# Reading a nanobody interface on a bacterial HIT family protein

The starting design is a 125-residue nanobody that sits against a bacterial HIT family protein, with CDR2 lying across a helical face and CDR3 running along a neighbouring strand. All structures here, and every gain, loss or tie in binding, are computational estimates rather than measurements.

Target: MNDFYCEQVIPGKVKVEIIFETDEVMAFYHTDPFWEKHVVIISKAHIDSLSSYPNTAKLNFDFFEAIRLVTKMFEENYGGCRISSNIGSYQSSKHLHWYVHYGARLRAENGERIKM

Starting nanobody: QVQLQESGGGLVQAGGSLRLSCAASGGTSSINSMGWFRQAPGKEREFVAASNLSFDFTYYADSVRGRFTISRDNAKNTVYLEMNSLKPEDTAVYYCAAHEGSSFRVTRPSSYDFWGQGTQVTVSS

The two are predicted to dock like this:
Amino acid sequence: MNDFYCEQVIPGKVKVEIIFETDEVMAFYHTDPFWEKHVVIISKAHIDSLSSYPNTAKLNFDFFEAIRLVTKMFEENYGGCRISSNIGSYQSSKHLHWYVHYGARLRAENGERIKM
Amino acid sequence: QVQLQESGGGLVQAGGSLRLSCAASGGTSSINSMGWFRQAPGKEREFVAASNLSFDFTYYADSVRGRFTISRDNAKNTVYLEMNSLKPEDTAVYYCAAHEGSSFRVTRPSSYDFWGQGTQVTVSS
């Protein structure tokens, strides 16, 4: 299964530094960040991506609360951020997520660390 | 050791209001999150509301959103729960809880390090 979040993160097999968690969603610092500051927000249920989003009221509310909190944190700490979600062929793990990030990109397109 | 003491519970008619208080003492400088849980007879303890100081952020359970307000007075190390438009289903023992860590794991009782003894709220119809 290509779902790192369901298989490793949510069961606690990989330890992550959690920022915000409800019954529906979980926000934490990325363990192998693509940018200098990189937070991941995921559904706790398995959902492939935004294109298969179930659009339930509790999930909607909790995702936007997590996004609101994390973007507020980024603005206060770093002055701003970008937010994205990978879908389909852009996903390395088939699990709905949002990235919230700031700063220089740490990895090139070929996967090598970028010299600073 | 951090100690939490709830007060303000009592009997109130449906539609009424109550204000709960929770005073924290004993080494409170590391407390980052404070919140309220409740437990009705025969039910599991459930999340009500929480406040996180670092993020200046509050979160409410669906069942109380719009009726309850959590606030915090850091000078007194006290958290409050203003409960308005009370319903019989709000009847429960209300527990204050506190967490020292930087994470805001709002709904899990296991994420809170310290607990008060509880205060009874009874809403009659």
């Amino acid at each position: 299964m290509n779902d790192f979040y369901c298989e490793q993160v949510i069961p606690g097999k990989v330890k992550v530094e959690i920022i915000f968690e409800t019954d529906e969603v979980m926000a934490f610092y990325h363990t192998d960040p693509f940018w200098e500051k990189h937070v991941v927000i995921i559904s706790k249920a398995h959902i492939d991506s935004l294109s298969s989003y179930p659009n339930t009221a509790k999930l909607n509310f909790d995702f936007f609360e997590a996004i609101r909190l994390v973007t507020k944190m980024f603005e206060e700490n770093y002055g701003g951020c970008r937010i994205s979600s990978n879908i389909g062929s852009y996903q390395s793990s088939k699990h709905l997520h949002w990235y919230v990030h700031y700063g220089a990109r740490l990895r090139a397109e070929n996967g090598e660390r970028i010299k600073m | 050791q951090v100690q939490l003491q709830e007060s303000g519970g009592g009997l109130v008619q449906a539609g009424g209001s109550l204000r709960l208080s929770c005073a924290a003492s004993g080494g409170t400088s590391s407390i980052n999150s404070m919140g309220w849980f409740r437990q009705a007879p025969g039910k599991e303890r459930e999340f009500v509301a929480a406040s996180n100081l670092s993020f200046d952020f509050t979160y409410y359970a669906d069942s109380v959103r719009g009726r309850f307000t959590i606030s915090r007075d850091n000078a007194k190390n006290t958290v409050y729960l203003e409960m308005n438009s009370l319903k019989p289903e709000d009847t429960a023992v209300y527990y204050c809880a506190a967490h020292e860590g930087s994470s805001f794991r709002v709904t899990r009782p296991s994420s809170y390090d310290f607990w008060g003894q509880g205060t009874q709220v009874t809403v009659s119809s």

Numbering is sequential along each chain, with no antibody scheme applied. In CDR2, the nanobody's F55, F57 and Y59 cover target residues including F61, E65, L69 and M73. In CDR3, F104 and V106 form backbone hydrogen bonds with the target strand spanning I19 to E21, while R105 and R108 both make salt bridges to target E21. Each variant is built on the best design so far, the incumbent, and compared with it. Swaps always refer to the nanobody.

## The helix patch and the strand edge

With F55I, predicted engagement of the target is about unchanged. Isoleucine keeps the phenylalanine's contacts with target L69 and M73 but loses I19 and the backbone hydrogen bond to K72. CDR3 also gives up some contacts with target E21. A branched aliphatic group seems adequate for this greasy patch, but the starting design stays the incumbent.

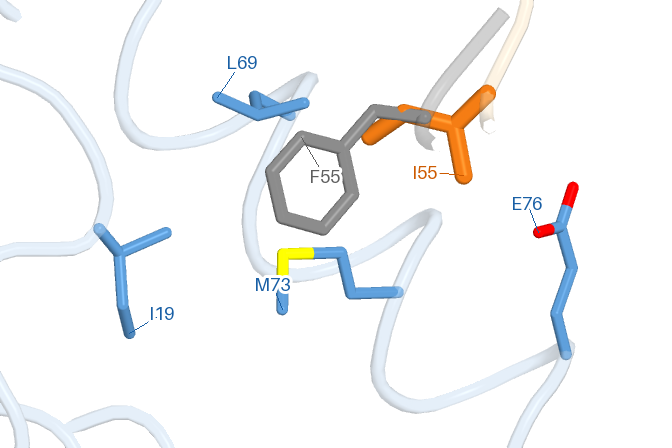
F55I beside target I19, L69, M73 and E76, with the old side chain gray, the new one orange and target residues blue. Only one of the repeated predictions is pictured each time, with dashes for its possible hydrogen bonds; only those that persist from model to model count as bonds in the text.

Together, V106Y and T107N severely compromise predicted affinity. V106 had rested on target F20 and bonded to the E21 backbone, while T107 hydrogen-bonded to D23. The variant has no reliable pose to inspect. Tyrosine may be too bulky here, but the two swaps cannot be separated.

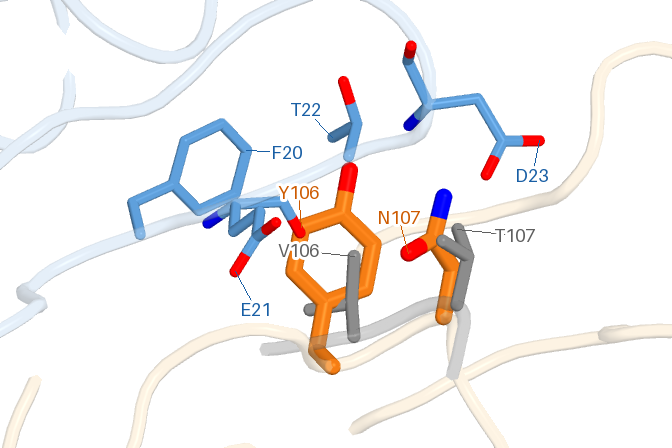
V106Y and T107N overlaid on the earlier pose, with target F20, E21, T22 and D23.

For Y59N with R105H, modelled binding is far weaker than the incumbent's, and the placement is uncertain. Y59 had spanned target F20, T22, F61 and E65 and hydrogen-bonded to target D62, a reach asparagine lacks. Histidine, shorter and mostly neutral, is also an unlikely substitute for R105's salt bridge to target E21.

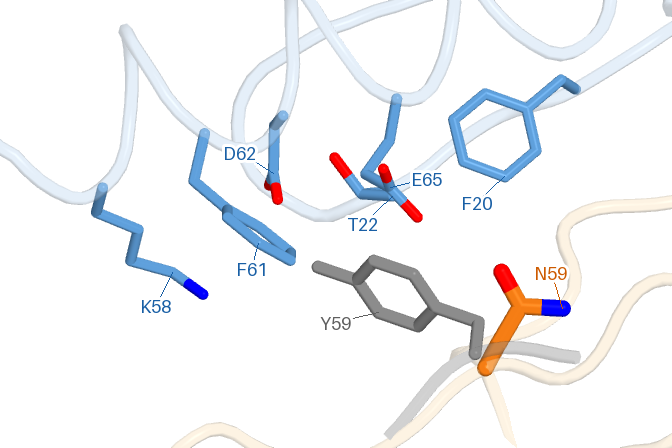
Y59N overlaid on the earlier pose, among target F20, T22, K58, F61, D62 and E65.

## CDR2 on the helical face

Carrying F57S, the nanobody is predicted to bind less readily. The phenyl ring had lain against target E65, R68 and L69, and charged residues like the first two offer nonpolar stems for packing. Serine probably leaves that surface uncovered, although no dependable pose emerges.

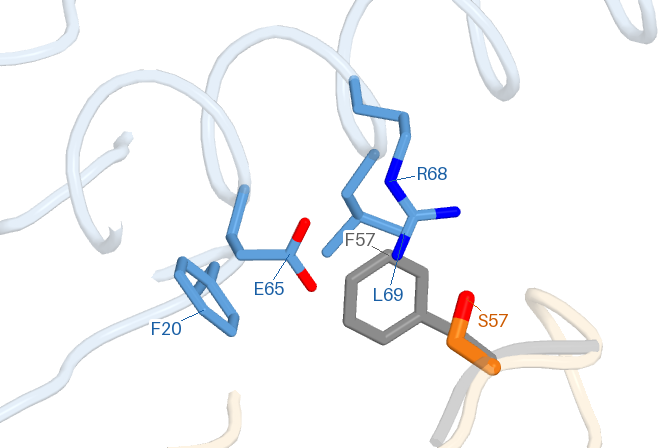
F57S overlaid on the earlier pose, near target F20, E65, R68 and L69.

The F55G variant is expected to bind less avidly than the incumbent. Its position on the target is unresolved, but glycine has no side chain to offer target I19, L69 or M73, and it makes a loop more flexible. Since isoleucine is tolerated, hydrophobic bulk looks like the basic requirement at 55.

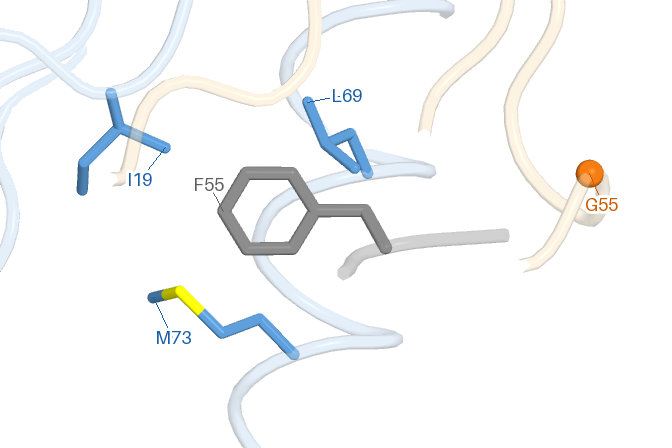
F55G overlaid on the earlier pose, beside target I19, L69 and M73.

With F55Y and S111A, computed engagement strengthens, and this variant becomes the incumbent. Tyrosine retains target L69, M73 and the K72 backbone bond, trades I19 for E76, and adds a hydrogen bond to N77. A ring with a polar tip suits a hydrophobic patch with a polar rim. Position 111 makes no consistent contact before or after, so Y55 is the likelier contributor, though it is not tested alone.

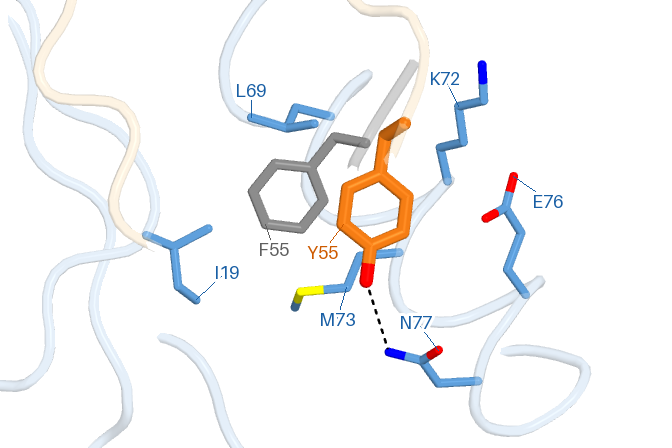
F55Y among target I19, L69, K72, M73, E76 and N77.

The Y55D and S103N swaps sharply reduce predicted affinity and leave no trustworthy pose. Aspartate would bring a negative charge to the tyrosine's place by target L69, M73 and the acidic E76. Asparagine could also disturb the spot where S103 meets target I18, so either may be responsible.

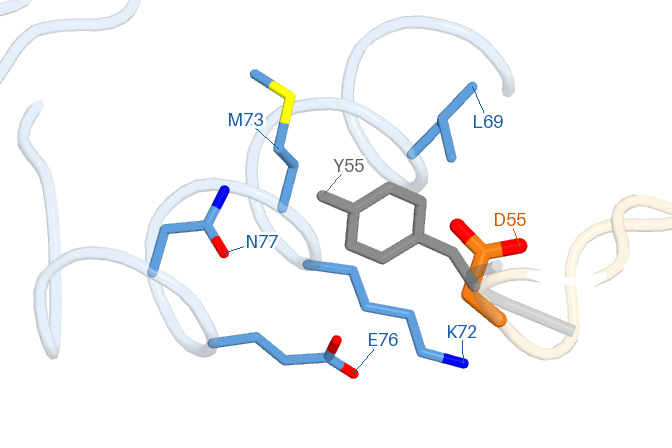
Y55D overlaid on the earlier pose, with target L69, K72, M73, E76 and N77.

For Y55M with F57I, computed binding falls far below the incumbent's, with no convincing placement. Both side chains remain hydrophobic, but two rings leave the target helix, along with the hydroxyl that could bond to target N77. Greasiness alone apparently does not suffice across this pair.

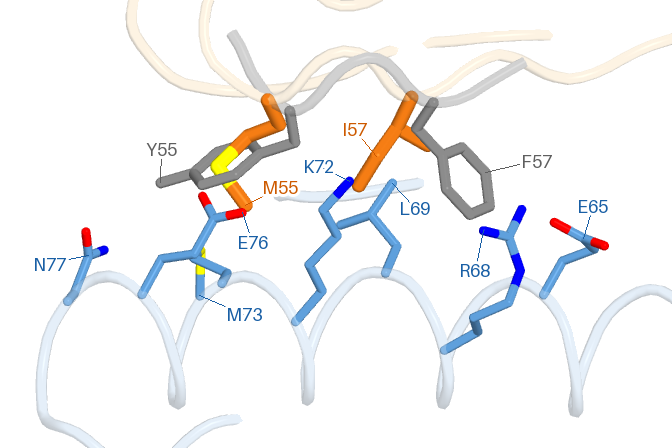
Y55M and F57I against target E65, R68, L69, K72, M73, E76 and N77.

With F57M alone, the nanobody is predicted to bind much less readily. Methionine still reaches target E65 and L69 but misses R68. Elsewhere, Y55 loses target E76 and S103 loses I18, while R108 gains packing against E21. A flexible chain may seat the loop less well than a flat ring, though the contacts do not explain why the penalty exceeds serine's.

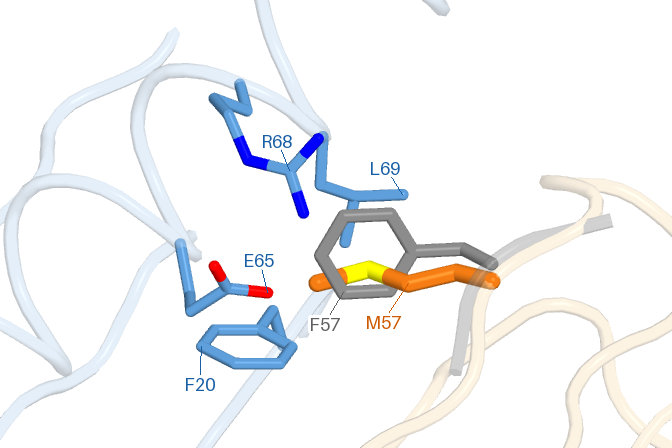
F57M near target F20, E65, R68 and L69.

The F57W variant is predicted to bind less avidly than the incumbent. Tryptophan keeps target E65, R68 and L69 and adds a hydrogen bond to E65, while T107 gains contact with target T22. These contacts do not account for the decline. Perhaps the site fits a phenyl ring better than the larger indole.

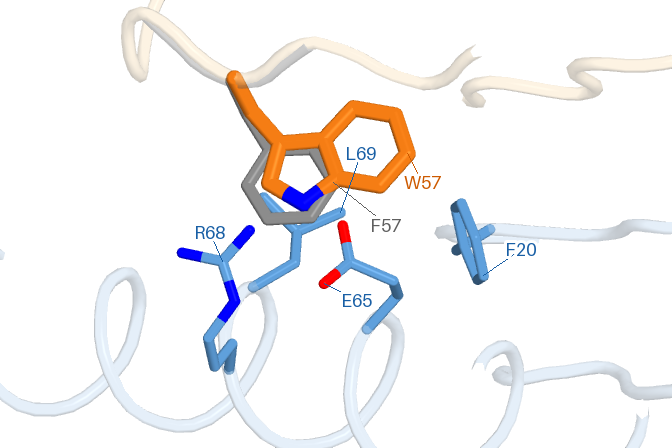
F57W alongside target F20, E65, R68 and L69.

## The interface rim and CDR3

S54R increases predicted engagement and is carried forward. The serine had no consistent target contact, and arginine only grazes target E76 and N77. A positive charge near E76 could help electrostatically, but no salt bridge is seen, so that explanation is tentative.

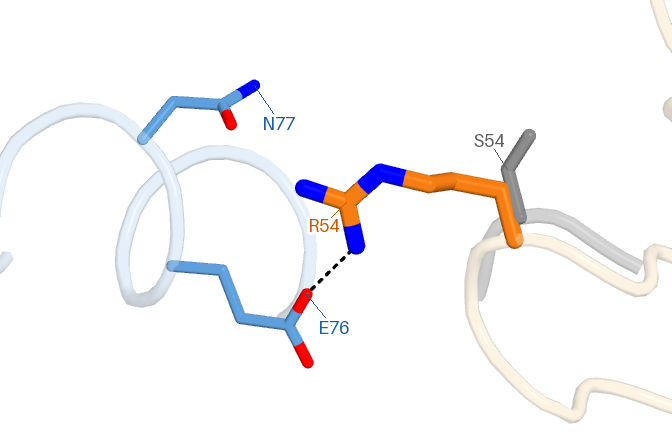
S54R near target E76 and N77.

Combined, S102T and R108H cut modelled affinity steeply. R108 had formed a salt bridge to target E21, despite the like charge of nearby target K44, and S102 had brushed I19. Neither replacement holds a contact. Y55 also loses its backbone bond to target K72, while F104 picks up L69. The missing salt bridge is a plausible cause, but it is not isolated.

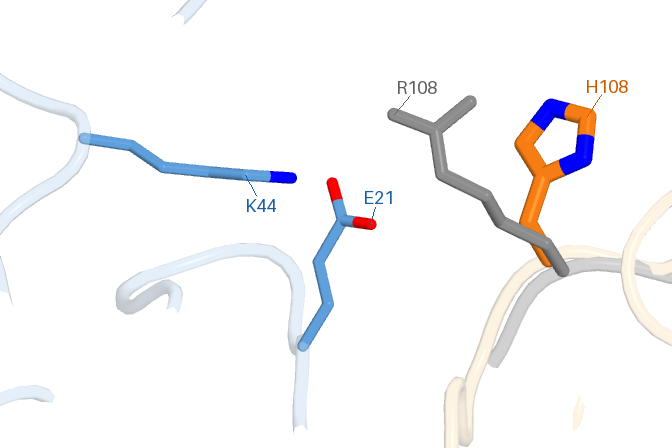
R108H beside target E21 and K44.

For F57L with S103I, predicted binding is far weaker than the incumbent's, and the pose is unreliable. In the incumbent, F57 touches target F20 as well as E65, R68 and L69, and S103 sits lightly against I18 and I19. Leucine may cover too little of the first surface, and isoleucine may crowd the second.

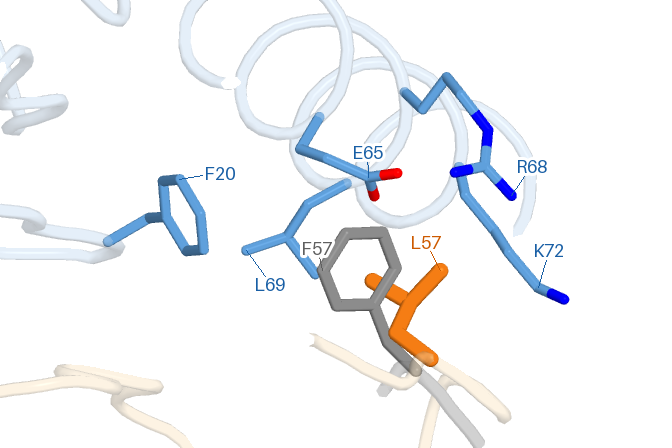
F57L with target F20, E65, R68, L69 and K72.

Given M34V and V106P, the nanobody is expected to bind more readily, making this the new incumbent. Position 34, in CDR1, has no regular target contact either way. In the previous incumbent, V106 touches target T22 and bonds to the E21 backbone. Proline, which lacks an amide hydrogen, drops both contacts and rests on target F20.

Nanobody Y59 also gains target F20, while T107 loses its bond to target D23 and framework R65 comes close to the like-charged target K58. Proline may stiffen CDR3 in a useful shape, or V34 may adjust the nanobody's core. Neither can take sole credit.

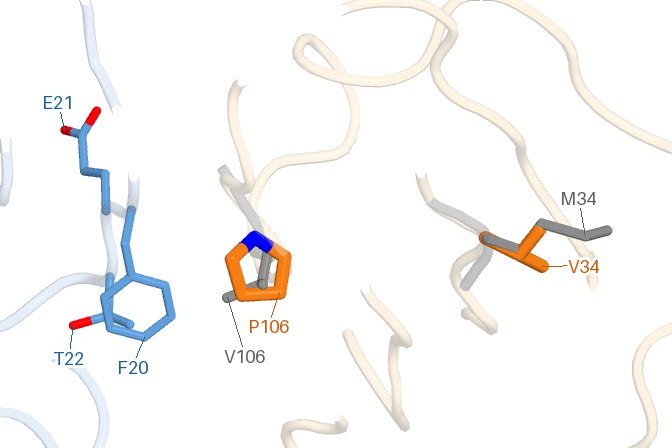
V106P and M34V, with target F20, E21 and T22.

## The aromatic positions and their CDR3 partners

The variant with Y59G and R105A is expected to bind far less avidly, and it cannot be placed with confidence. Y59 had covered a broad patch from target F20 to E65, hydrogen-bonding to target K58 and D62. R105 had contacted target I18 and paired with E21. Truncating both presumably removes support from the two loops at once.

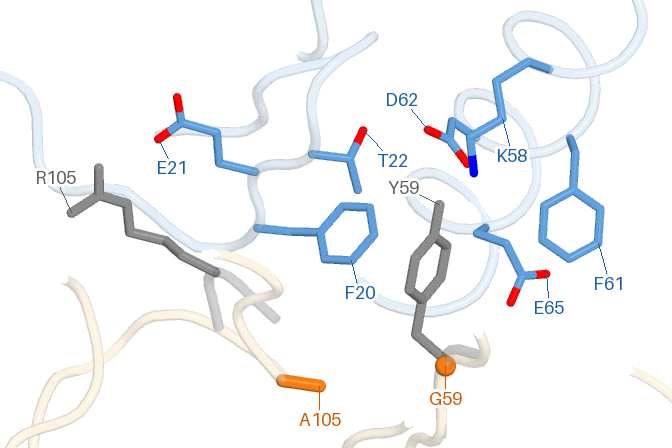
Y59G and R105A overlaid on the earlier pose, with target F20, E21, T22, K58, F61, D62 and E65.

Under Y55E and S103L, predicted engagement drops heavily, with no credible pose. As in the aspartate variant, an acid replaces the ring beside target L69, M73 and E76, while a larger residue replaces the serine at target I18. Charge repulsion and crowding are both possible causes.

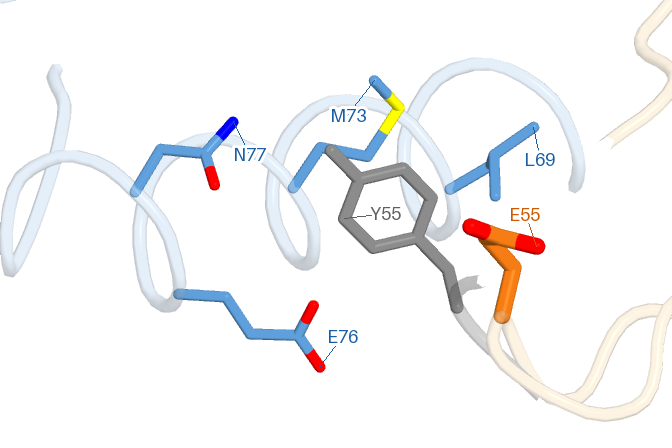
Y55E near target L69, M73, E76 and N77.

Y55H with F57L greatly lowers computed affinity. Histidine keeps target L69 and M73 but loses E76 and the bonds to K72 and N77. Leucine keeps target R68 and L69 but loses E65. In CDR3, F104 gains target L69 and S103 loses I18. The smaller pair seems to hold the middle of the helical patch while letting go of its edges.

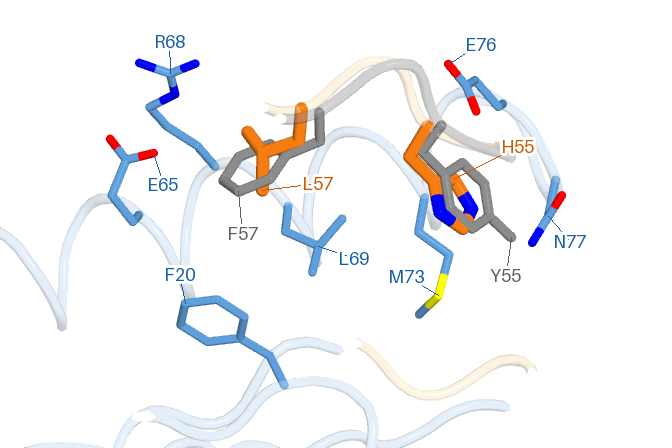
Y55H and F57L among target F20, E65, R68, L69, M73, E76 and N77.

## What this target wants from a binder

The best design overall carries M34V, S54R, F55Y, V106P and S111A. It is predicted to bind far better than the start, with moderate confidence in the modelled interface.

Final nanobody: QVQLQESGGGLVQAGGSLRLSCAASGGTSSINSVGWFRQAPGKEREFVAASNLRYDFTYYADSVRGRFTISRDNAKNTVYLEMNSLKPEDTAVYYCAAHEGSSFRPTRPSAYDFWGQGTQVTVSS

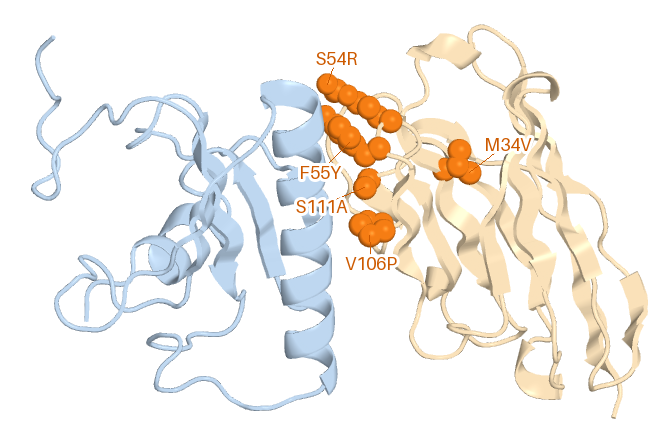
The whole final complex, with the target pale blue, the nanobody pale orange and side chains that differ from the start as orange spheres.

The predictions favor three aromatic side chains in CDR2. Position 55 needs hydrophobic bulk over target L69 and M73, preferably a tyrosine that also reaches N77. Position 57 prefers phenylalanine against target E65, R68 and L69, with serine, methionine and tryptophan each falling short on their own. Y59 spans target F20 and F61 and bonds to target K58 and D62. At the rim, arginine is favored over serine at 54.

In CDR3, the models favor keeping F104's backbone pairing with target I19 and E21, a compact nonpolar residue such as proline at 106 against target F20, and arginines at 105 and 108 around target E21. They argue for avoiding acids at 55, larger residues at 103, tyrosine at 106, and the loss of Y59 or either CDR3 arginine. Those warnings all come from paired swaps, so they are less certain than the preference for F57.